The target, an IPExxxVDY family protein from Cytophagales: MQQGKIRVAATIDNDGDCRLFLKVSKLDVKAECAFWGHPDQFKDYADALKSFPRSLSDCVVTELGEEQRGSCQPYLLLKASCYDDMGHTVLQVITNNNLPLPYAQRLEFCIEAEAASLNQLGVLLAHWDIEQTPEVVWEARIS

The starting design, a minibinder of 93 residues: MKELKELIRKAKIKMKALKEQQKLVEKFIDKLDEDQKEFLSELYARRKKLVKLMKEIEKKDPKKLAKNPEEAKKYIEFLKKLFEEFDELIKKN

The site on the target combines strands and loops. The strands supply a charged patch (Asp13, Asp17 and Arg19, with Asp15 in an adjoining loop) and Trp36 and Gly37, followed by the loop residue His38. Two further loop segments run from Gln68 to Gln73 and from Asn98 to Tyr103. The binder lays its first helix across this surface, with additional contacts from its second helix and its C-terminal end.

All structures and binding changes here come from a computational model that scores predicted interfaces, and none is measured. Each mutant is made from the running best, initially the starting design, and compared with it. Edits always refer to the binder.

## Mutant 1: positions 17 and 20

With Ala17Asn and Glu20Phe, computed binding goes down sharply. In the first helix, Ala17 rests against the target's Cys72 and Gln73, while Glu20 forms a salt bridge with target Arg19. The mutant has no reliable pose. Phenylalanine cannot supply the negative charge and asparagine needs more room than alanine, so either edit could be responsible.

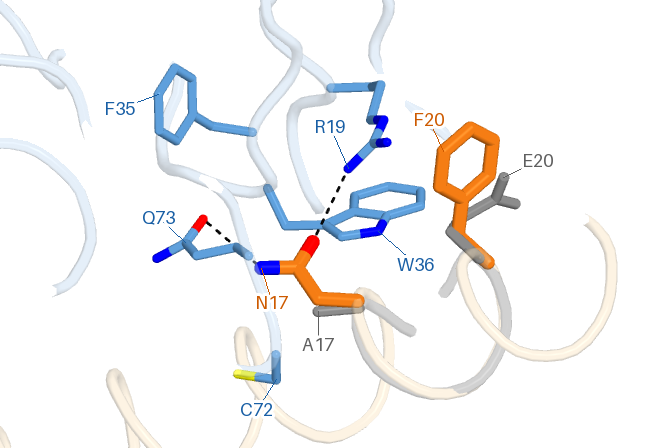
Ala17Asn and Glu20Phe near target Arg19, Trp36, Cys72 and Gln73, with old side chains in gray, new ones in orange and target residues in blue. Each close-up shows one of several predicted models, with close polar atoms joined by dashes; the text goes by what most predictions agree on, which may be fewer bonds.

## Mutant 2: positions 12, 16 and 17

Lys12Pro, Lys16Tyr and Ala17Pro together rank far worse. Lys12 only grazes target Asp17, but Lys16 forms salt bridges with the target's Asp13, Asp15 and Asp17 and lies against its Trp36. Tyrosine removes that charge, and prolines interrupt helical hydrogen bonding. Both effects may explain why the model cannot place this mutant.

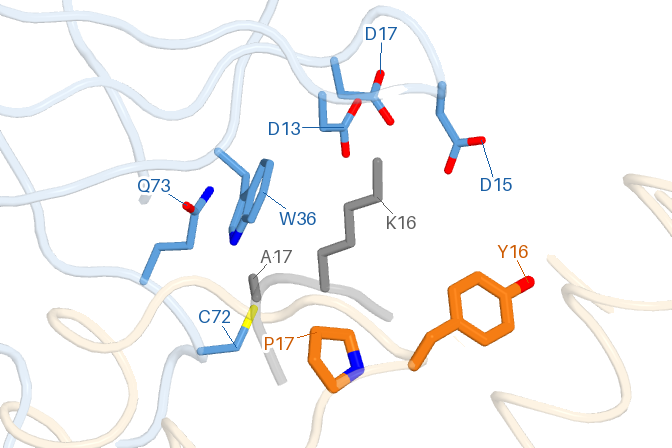
Lys16Tyr and Ala17Pro, overlaid on the earlier pose, near target Asp13, Asp15, Asp17, Trp36 and Cys72.

## Mutant 3: positions 17 and 32

The pair Ala17Val and Leu32Ala comes out far behind in the prediction, with no dependable binding geometry. Branched valine may crowd target Cys72 and Gln73. Leu32, in the loop after the first helix, only brushes target Pro100 and Tyr103, though shortening it could also loosen the binder's own packing.

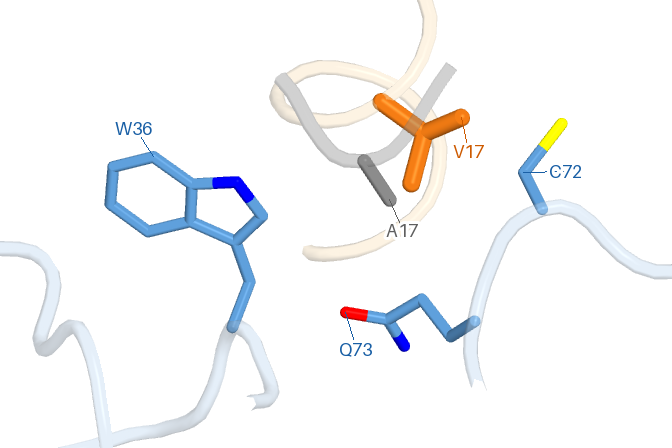
Ala17Val beside target Trp36, Cys72 and Gln73.

## Mutant 4: positions 17, 21 and 32

Combining Ala17Ile, Gln21Asn and Leu32Phe is predicted to impair binding severely. Gln21, in the first helix, hydrogen-bonds to the backbone of target Gly70 and Ser71 and touches target Cys72. Asparagine keeps the amide but may not reach as far. Positions 17 and 32 also gain bulk, so the loss of a credible pose has several possible causes.

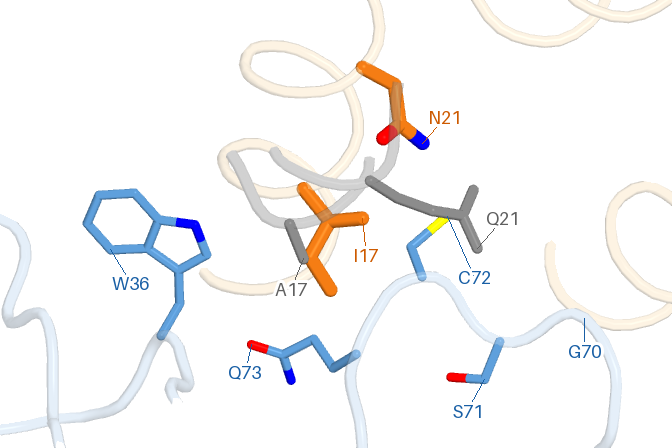
Ala17Ile and Gln21Asn beside target Gly70, Ser71, Cys72 and Gln73.

## Mutant 5: position 7

Leu7Lys makes the design much less likely to bind, by the model. Leu7, early in the first helix, has no consistent contact with the target, so contacts do not explain why the pose becomes uncertain. A charge here might disturb the binder's own hydrophobic packing.

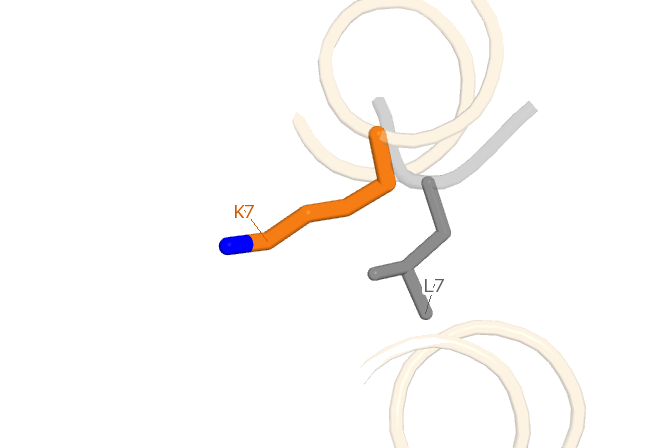
Leu7Lys, with no target residue close enough to be drawn.

## Mutant 6: positions 16, 43 and 90

When Lys16Ile, Leu43Gln and Ile90His are combined, the design ranks far worse and cannot be docked with confidence. Isoleucine cannot pair with the target's aspartates as Lys16 does. The other edits make nonpolar positions polar: Leu43, in the second helix, skims target Gly70, and Ile90, in the fourth, touches target Gln68 and hydrogen-bonds to it through the binder backbone. Their separate effects are unknown.

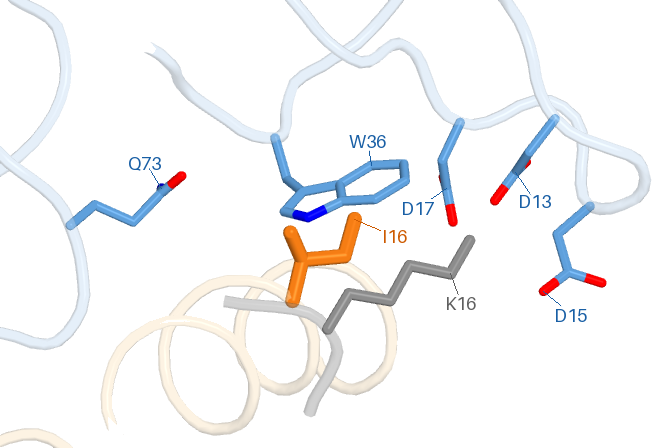
Lys16Ile, overlaid on the earlier pose, near target Asp13, Asp15, Asp17 and Trp36.

## Mutant 7: positions 17 and 28

Ala17Glu with Phe28Val brings a large drop in computed binding, and no clear pose emerges. Glutamate puts a long, charged side chain where a methyl group meets target Cys72 and Gln73. Late in the first helix, Phe28 leans on target Tyr103, which valine may be too short to reach.

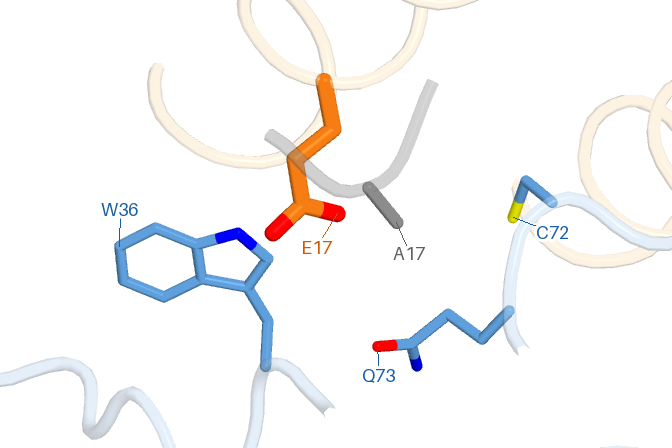
Ala17Glu, overlaid on the earlier pose, beside target Trp36, Cys72 and Gln73.

## Mutant 8: positions 21, 28 and 31

The mutant carrying Gln21Tyr, Phe28Val and Lys31Leu falls far behind in the prediction. Tyrosine replaces the amide that bonds to the backbone of target Gly70 and Ser71 with a bulky ring. Phe28 and the loop residue Lys31, which lightly touches target Tyr103, change as well. With no trustworthy pose, the cause remains open.

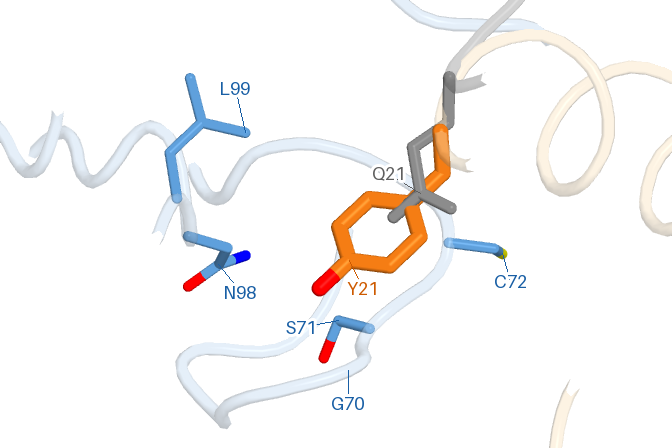
Gln21Tyr near target Gly70, Ser71, Cys72, Asn98 and Leu99.

## Mutant 9: position 43

On its own, Leu43Ser is predicted to impair binding greatly, leaving the binder's placement unresolved. The faint contact of Leu43 with target Gly70 hardly accounts for this. More plausibly, leucine supports the packing of the binder's helices, a role that suits neither serine nor the glutamine tried earlier.

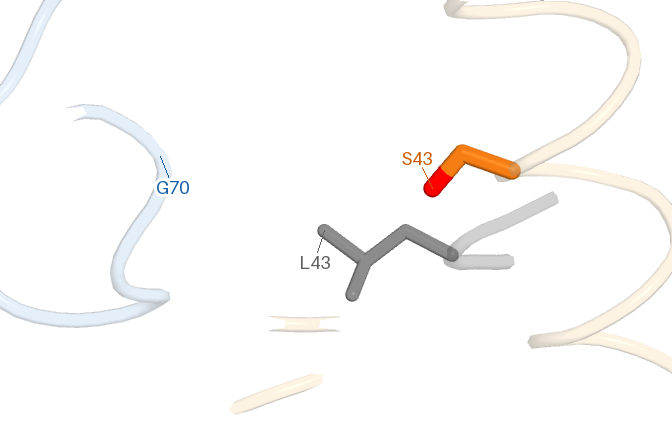
Leu43Ser, overlaid on the earlier pose, near target Gly70.

## Mutant 10: position 39

Phe39Trp leaves computed binding about level. Both rings, projecting from the second helix, lie against target Gly70. Glycine exposes its backbone to a flat aromatic face, and the larger ring apparently fits without adding anything. The running best keeps phenylalanine.

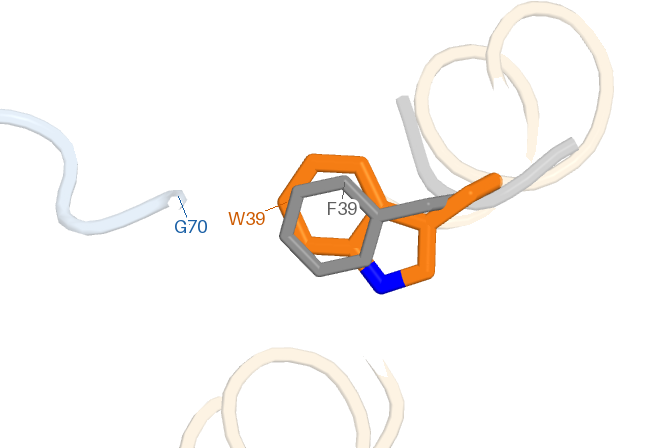
Phe39Trp beside target Gly70.

## Mutant 11: position 13

With Ile13Tyr alone, the design ranks far worse. Ile13, in the first helix, nestles against the target's Trp36, Gly37 and His38, whereas the mutant has no settled pose. The long phenolic side chain probably fits poorly on a surface that suits a compact, branched one.

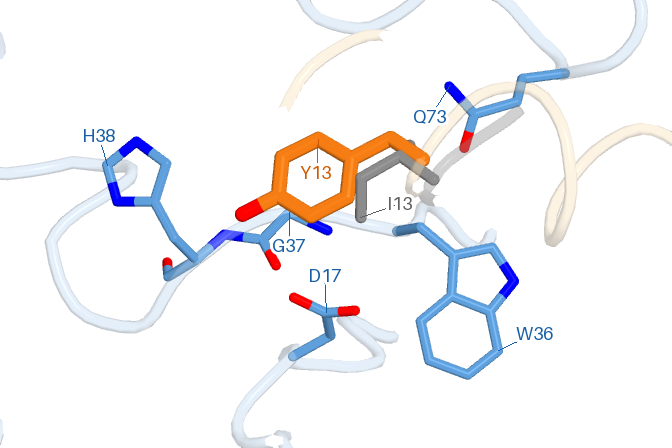
Ile13Tyr near target Asp17, Trp36, Gly37 and His38.

## Mutant 12: positions 9 and 28

Arg9Lys and Phe28Met together come out ahead in the prediction, and both enter the running best. In the first helix, Arg9 hydrogen-bonds to target His38 and lies against it, while Lys9 makes only a glancing contact. Met28 keeps the contact that phenylalanine has with target Tyr103. Flexible methionine may fit that ring more comfortably, but the contacts do not explain the gain, and neither edit is tested alone.

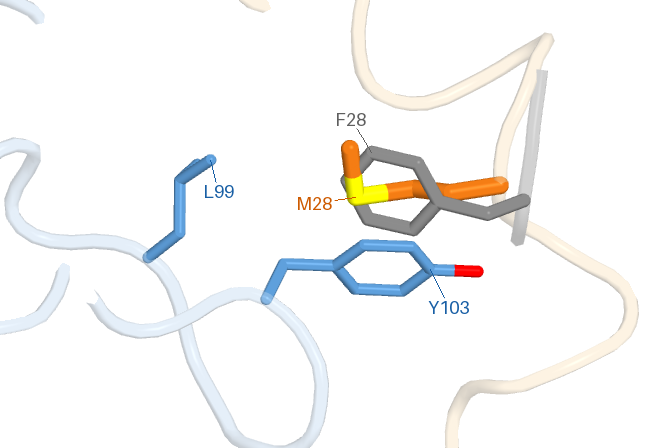
Phe28Met beside target Leu99 and Tyr103.

## Mutant 13: position 36

After Gln36Tyr, the design is far less likely to bind, by the model. Gln36, in the second helix, rests on target Pro100. Aromatic rings often pair well with proline, yet this mutant yields no convincing pose, perhaps because a rigid ring lacks room where glutamine can bend.

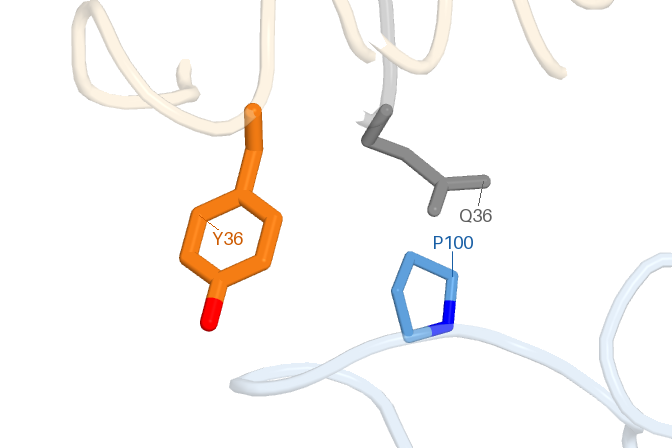
Gln36Tyr, overlaid on the earlier pose, near target Pro100.

## Mutant 14: positions 13, 17 and 24

Ile13Val, Ala17Leu and Leu24Ile send computed binding steeply down. In the running best, Ile13 touches target Asp17 as well as Trp36, Gly37 and His38, and Leu24 meets target Leu99. All the edits stay hydrophobic, yet the first helix no longer has a definite placement. Shape seems to matter, with the enlargement of Ala17 one suspect.

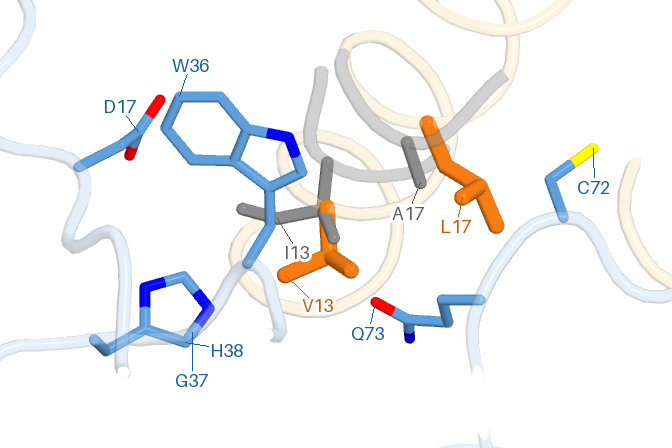
Ile13Val and Ala17Leu near target Trp36, Gly37, His38, Cys72 and Gln73.

## Mutant 15: position 90

Ile90Ser ranks worse. Ile90 sits against target Gln68, while serine only skirts the target's Gln68, Arg69 and Gly70. The binder's Lys14 gains a contact with target Cys72, but hydrogen bonds to the target backbone disappear, from Gln21 to Gly70 and from Asn93 to Arg69. A sizeable nonpolar side chain here may help hold that loop against the binder.

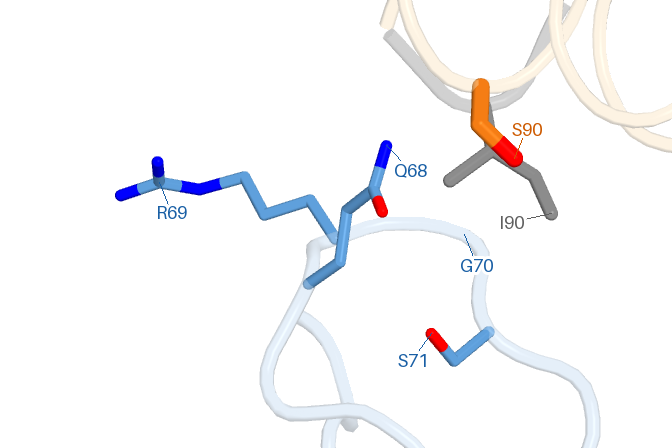
Ile90Ser beside target Gln68, Arg69, Gly70 and Ser71.

## Mutant 16: positions 13 and 17

Ile13Arg paired with Ala17Ser is predicted to impair binding heavily, and the pose is again undetermined. Arginine brings length and charge to the surface around target Trp36. Serine is small, but more polar than the alanine facing target Cys72 and less inclined to form a helix. Either could contribute.

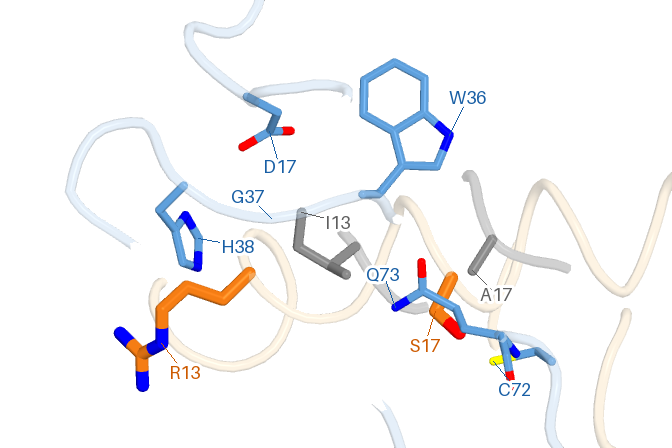
Ile13Arg and Ala17Ser, overlaid on the earlier pose, near target Asp17, Trp36, His38 and Cys72.

## Mutant 17: position 40

Leu40Tyr raises computed binding by a wide margin and joins the running best. Leu40, in the second helix, has no lasting contact with the target, whereas Tyr40 reaches target Pro100. An aromatic face against a proline ring is a favorable pairing and probably explains the gain. The contrast with Gln36Tyr suggests that the ring must approach from a suitable position.

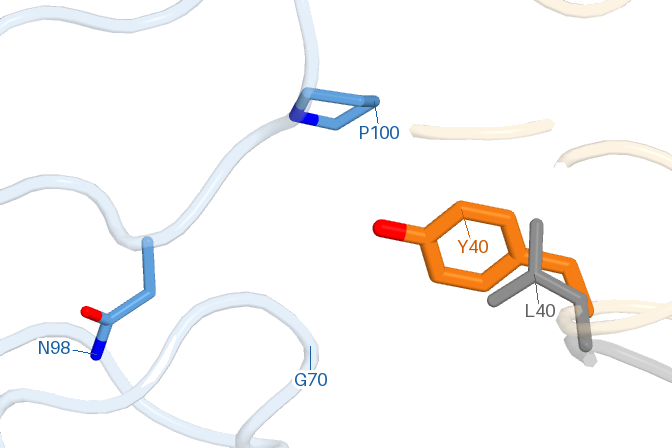
Leu40Tyr near target Gly70, Asn98 and Pro100.

## Mutant 18: positions 28 and 40

With Met28Leu and Tyr40Asp, the design comes out far behind in the prediction and lacks a reliable pose. Short, charged aspartate is a poor substitute for the ring on target Pro100. Leucine may also alter the fit against target Tyr103, so the loss cannot be assigned to position 40 alone.

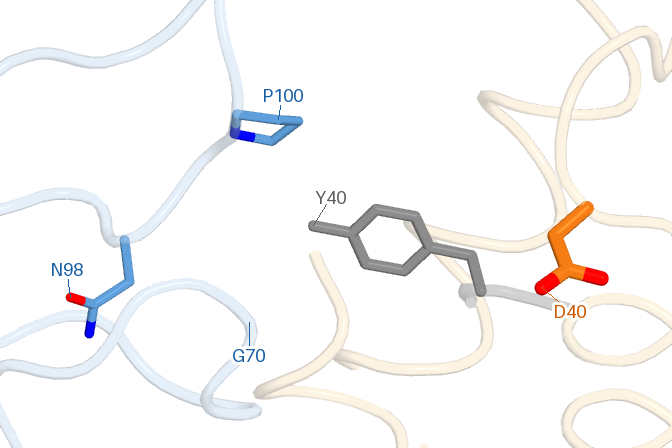
Tyr40Asp, overlaid on the earlier pose, near target Gly70, Asn98 and Pro100.

## Mutant 19: positions 29, 32 and 90

Ile29Lys, Leu32Ile and Ile90Leu together are predicted to improve binding, and all are carried forward. Position 29, in the first helix, has no regular target contact before or after. Leu32 by now lies against target Pro100 and Tyr103, and Ile32 keeps only Tyr103. Residue 90 shifts from target Gln68 to Gly70 and Ser71. Meanwhile, the binder's Met28 gains target Leu99 and its Lys31 gains target Pro102. A snugger fit against both loops is plausible, though no single edit can be credited.

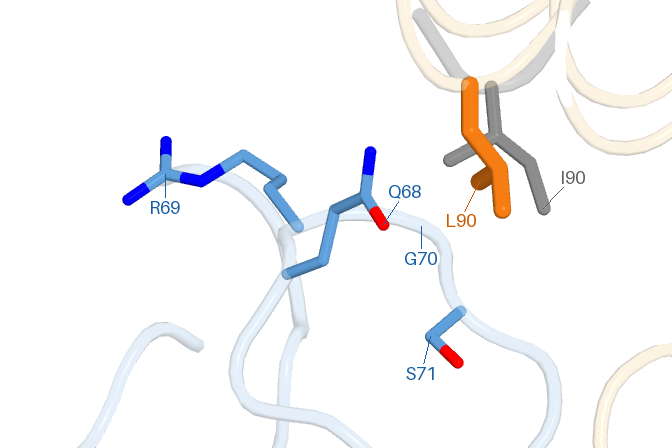
Ile90Leu beside target Gln68, Arg69, Gly70 and Ser71.

## The resulting design

Mutant 19 is the overall best. It carries Arg9Lys, Phe28Met, Ile29Lys, Leu32Ile, Leu40Tyr and Ile90Leu, has a confidently modelled interface, and ranks far better than the starting design.

Its sequence: MKELKELIKKAKIKMKALKEQQKLVEKMKDKIDEDQKEFYSELYARRKKLVKLMKEIEKKDPKKLAKNPEEAKKYIEFLKKLFEEFDELLKKN

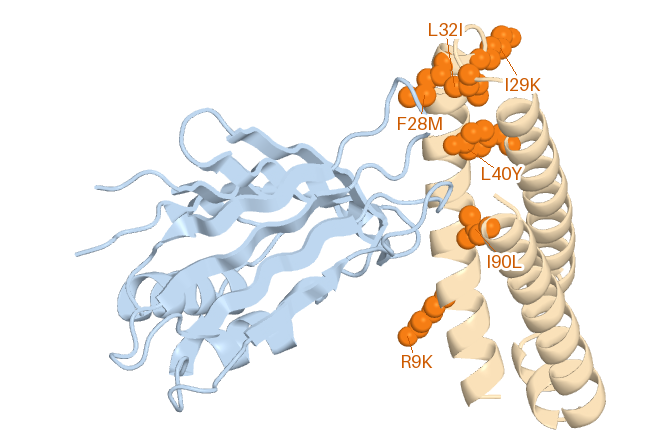
The final complex, with the target in pale blue, the binder in pale orange and side chains that differ from the start as orange spheres.

## What this target wants

Along the binder's first helix, the predictions favor compact, hydrophobic Ile13 against target Trp36, positive Lys16 at the target's aspartates, and negative Glu20 opposite target Arg19. They favor small Ala17, alongside Leu18, at target Cys72, and the amide of Gln21 at the backbone of target Gly70 and Ser71. Support for positions 16, 17, 20 and 21 rests on contacts and combined edits, although every mutant that replaces Ala17 ranks far worse.

At the target's Leu99 to Tyr103 loop, the model prefers nonpolar contact from Leu24, Met28 and Ile32, flanked by Lys31 and Gln36. Tyrosine at binder position 40, against target Pro100, gives the clearest predicted gain. The target loop around Gly70 suits an aromatic ring at binder position 39 and leucine or isoleucine at 90, with Asn93 bonding to the backbone of target Arg69.

The predictions argue against tyrosine at binder positions 13 and 36, serine at 90 and, less directly, prolines within the first helix. They also disfavor polar replacements for the binder's Leu7 and Leu43, which hardly meet the target but may support the fold that presents the interface.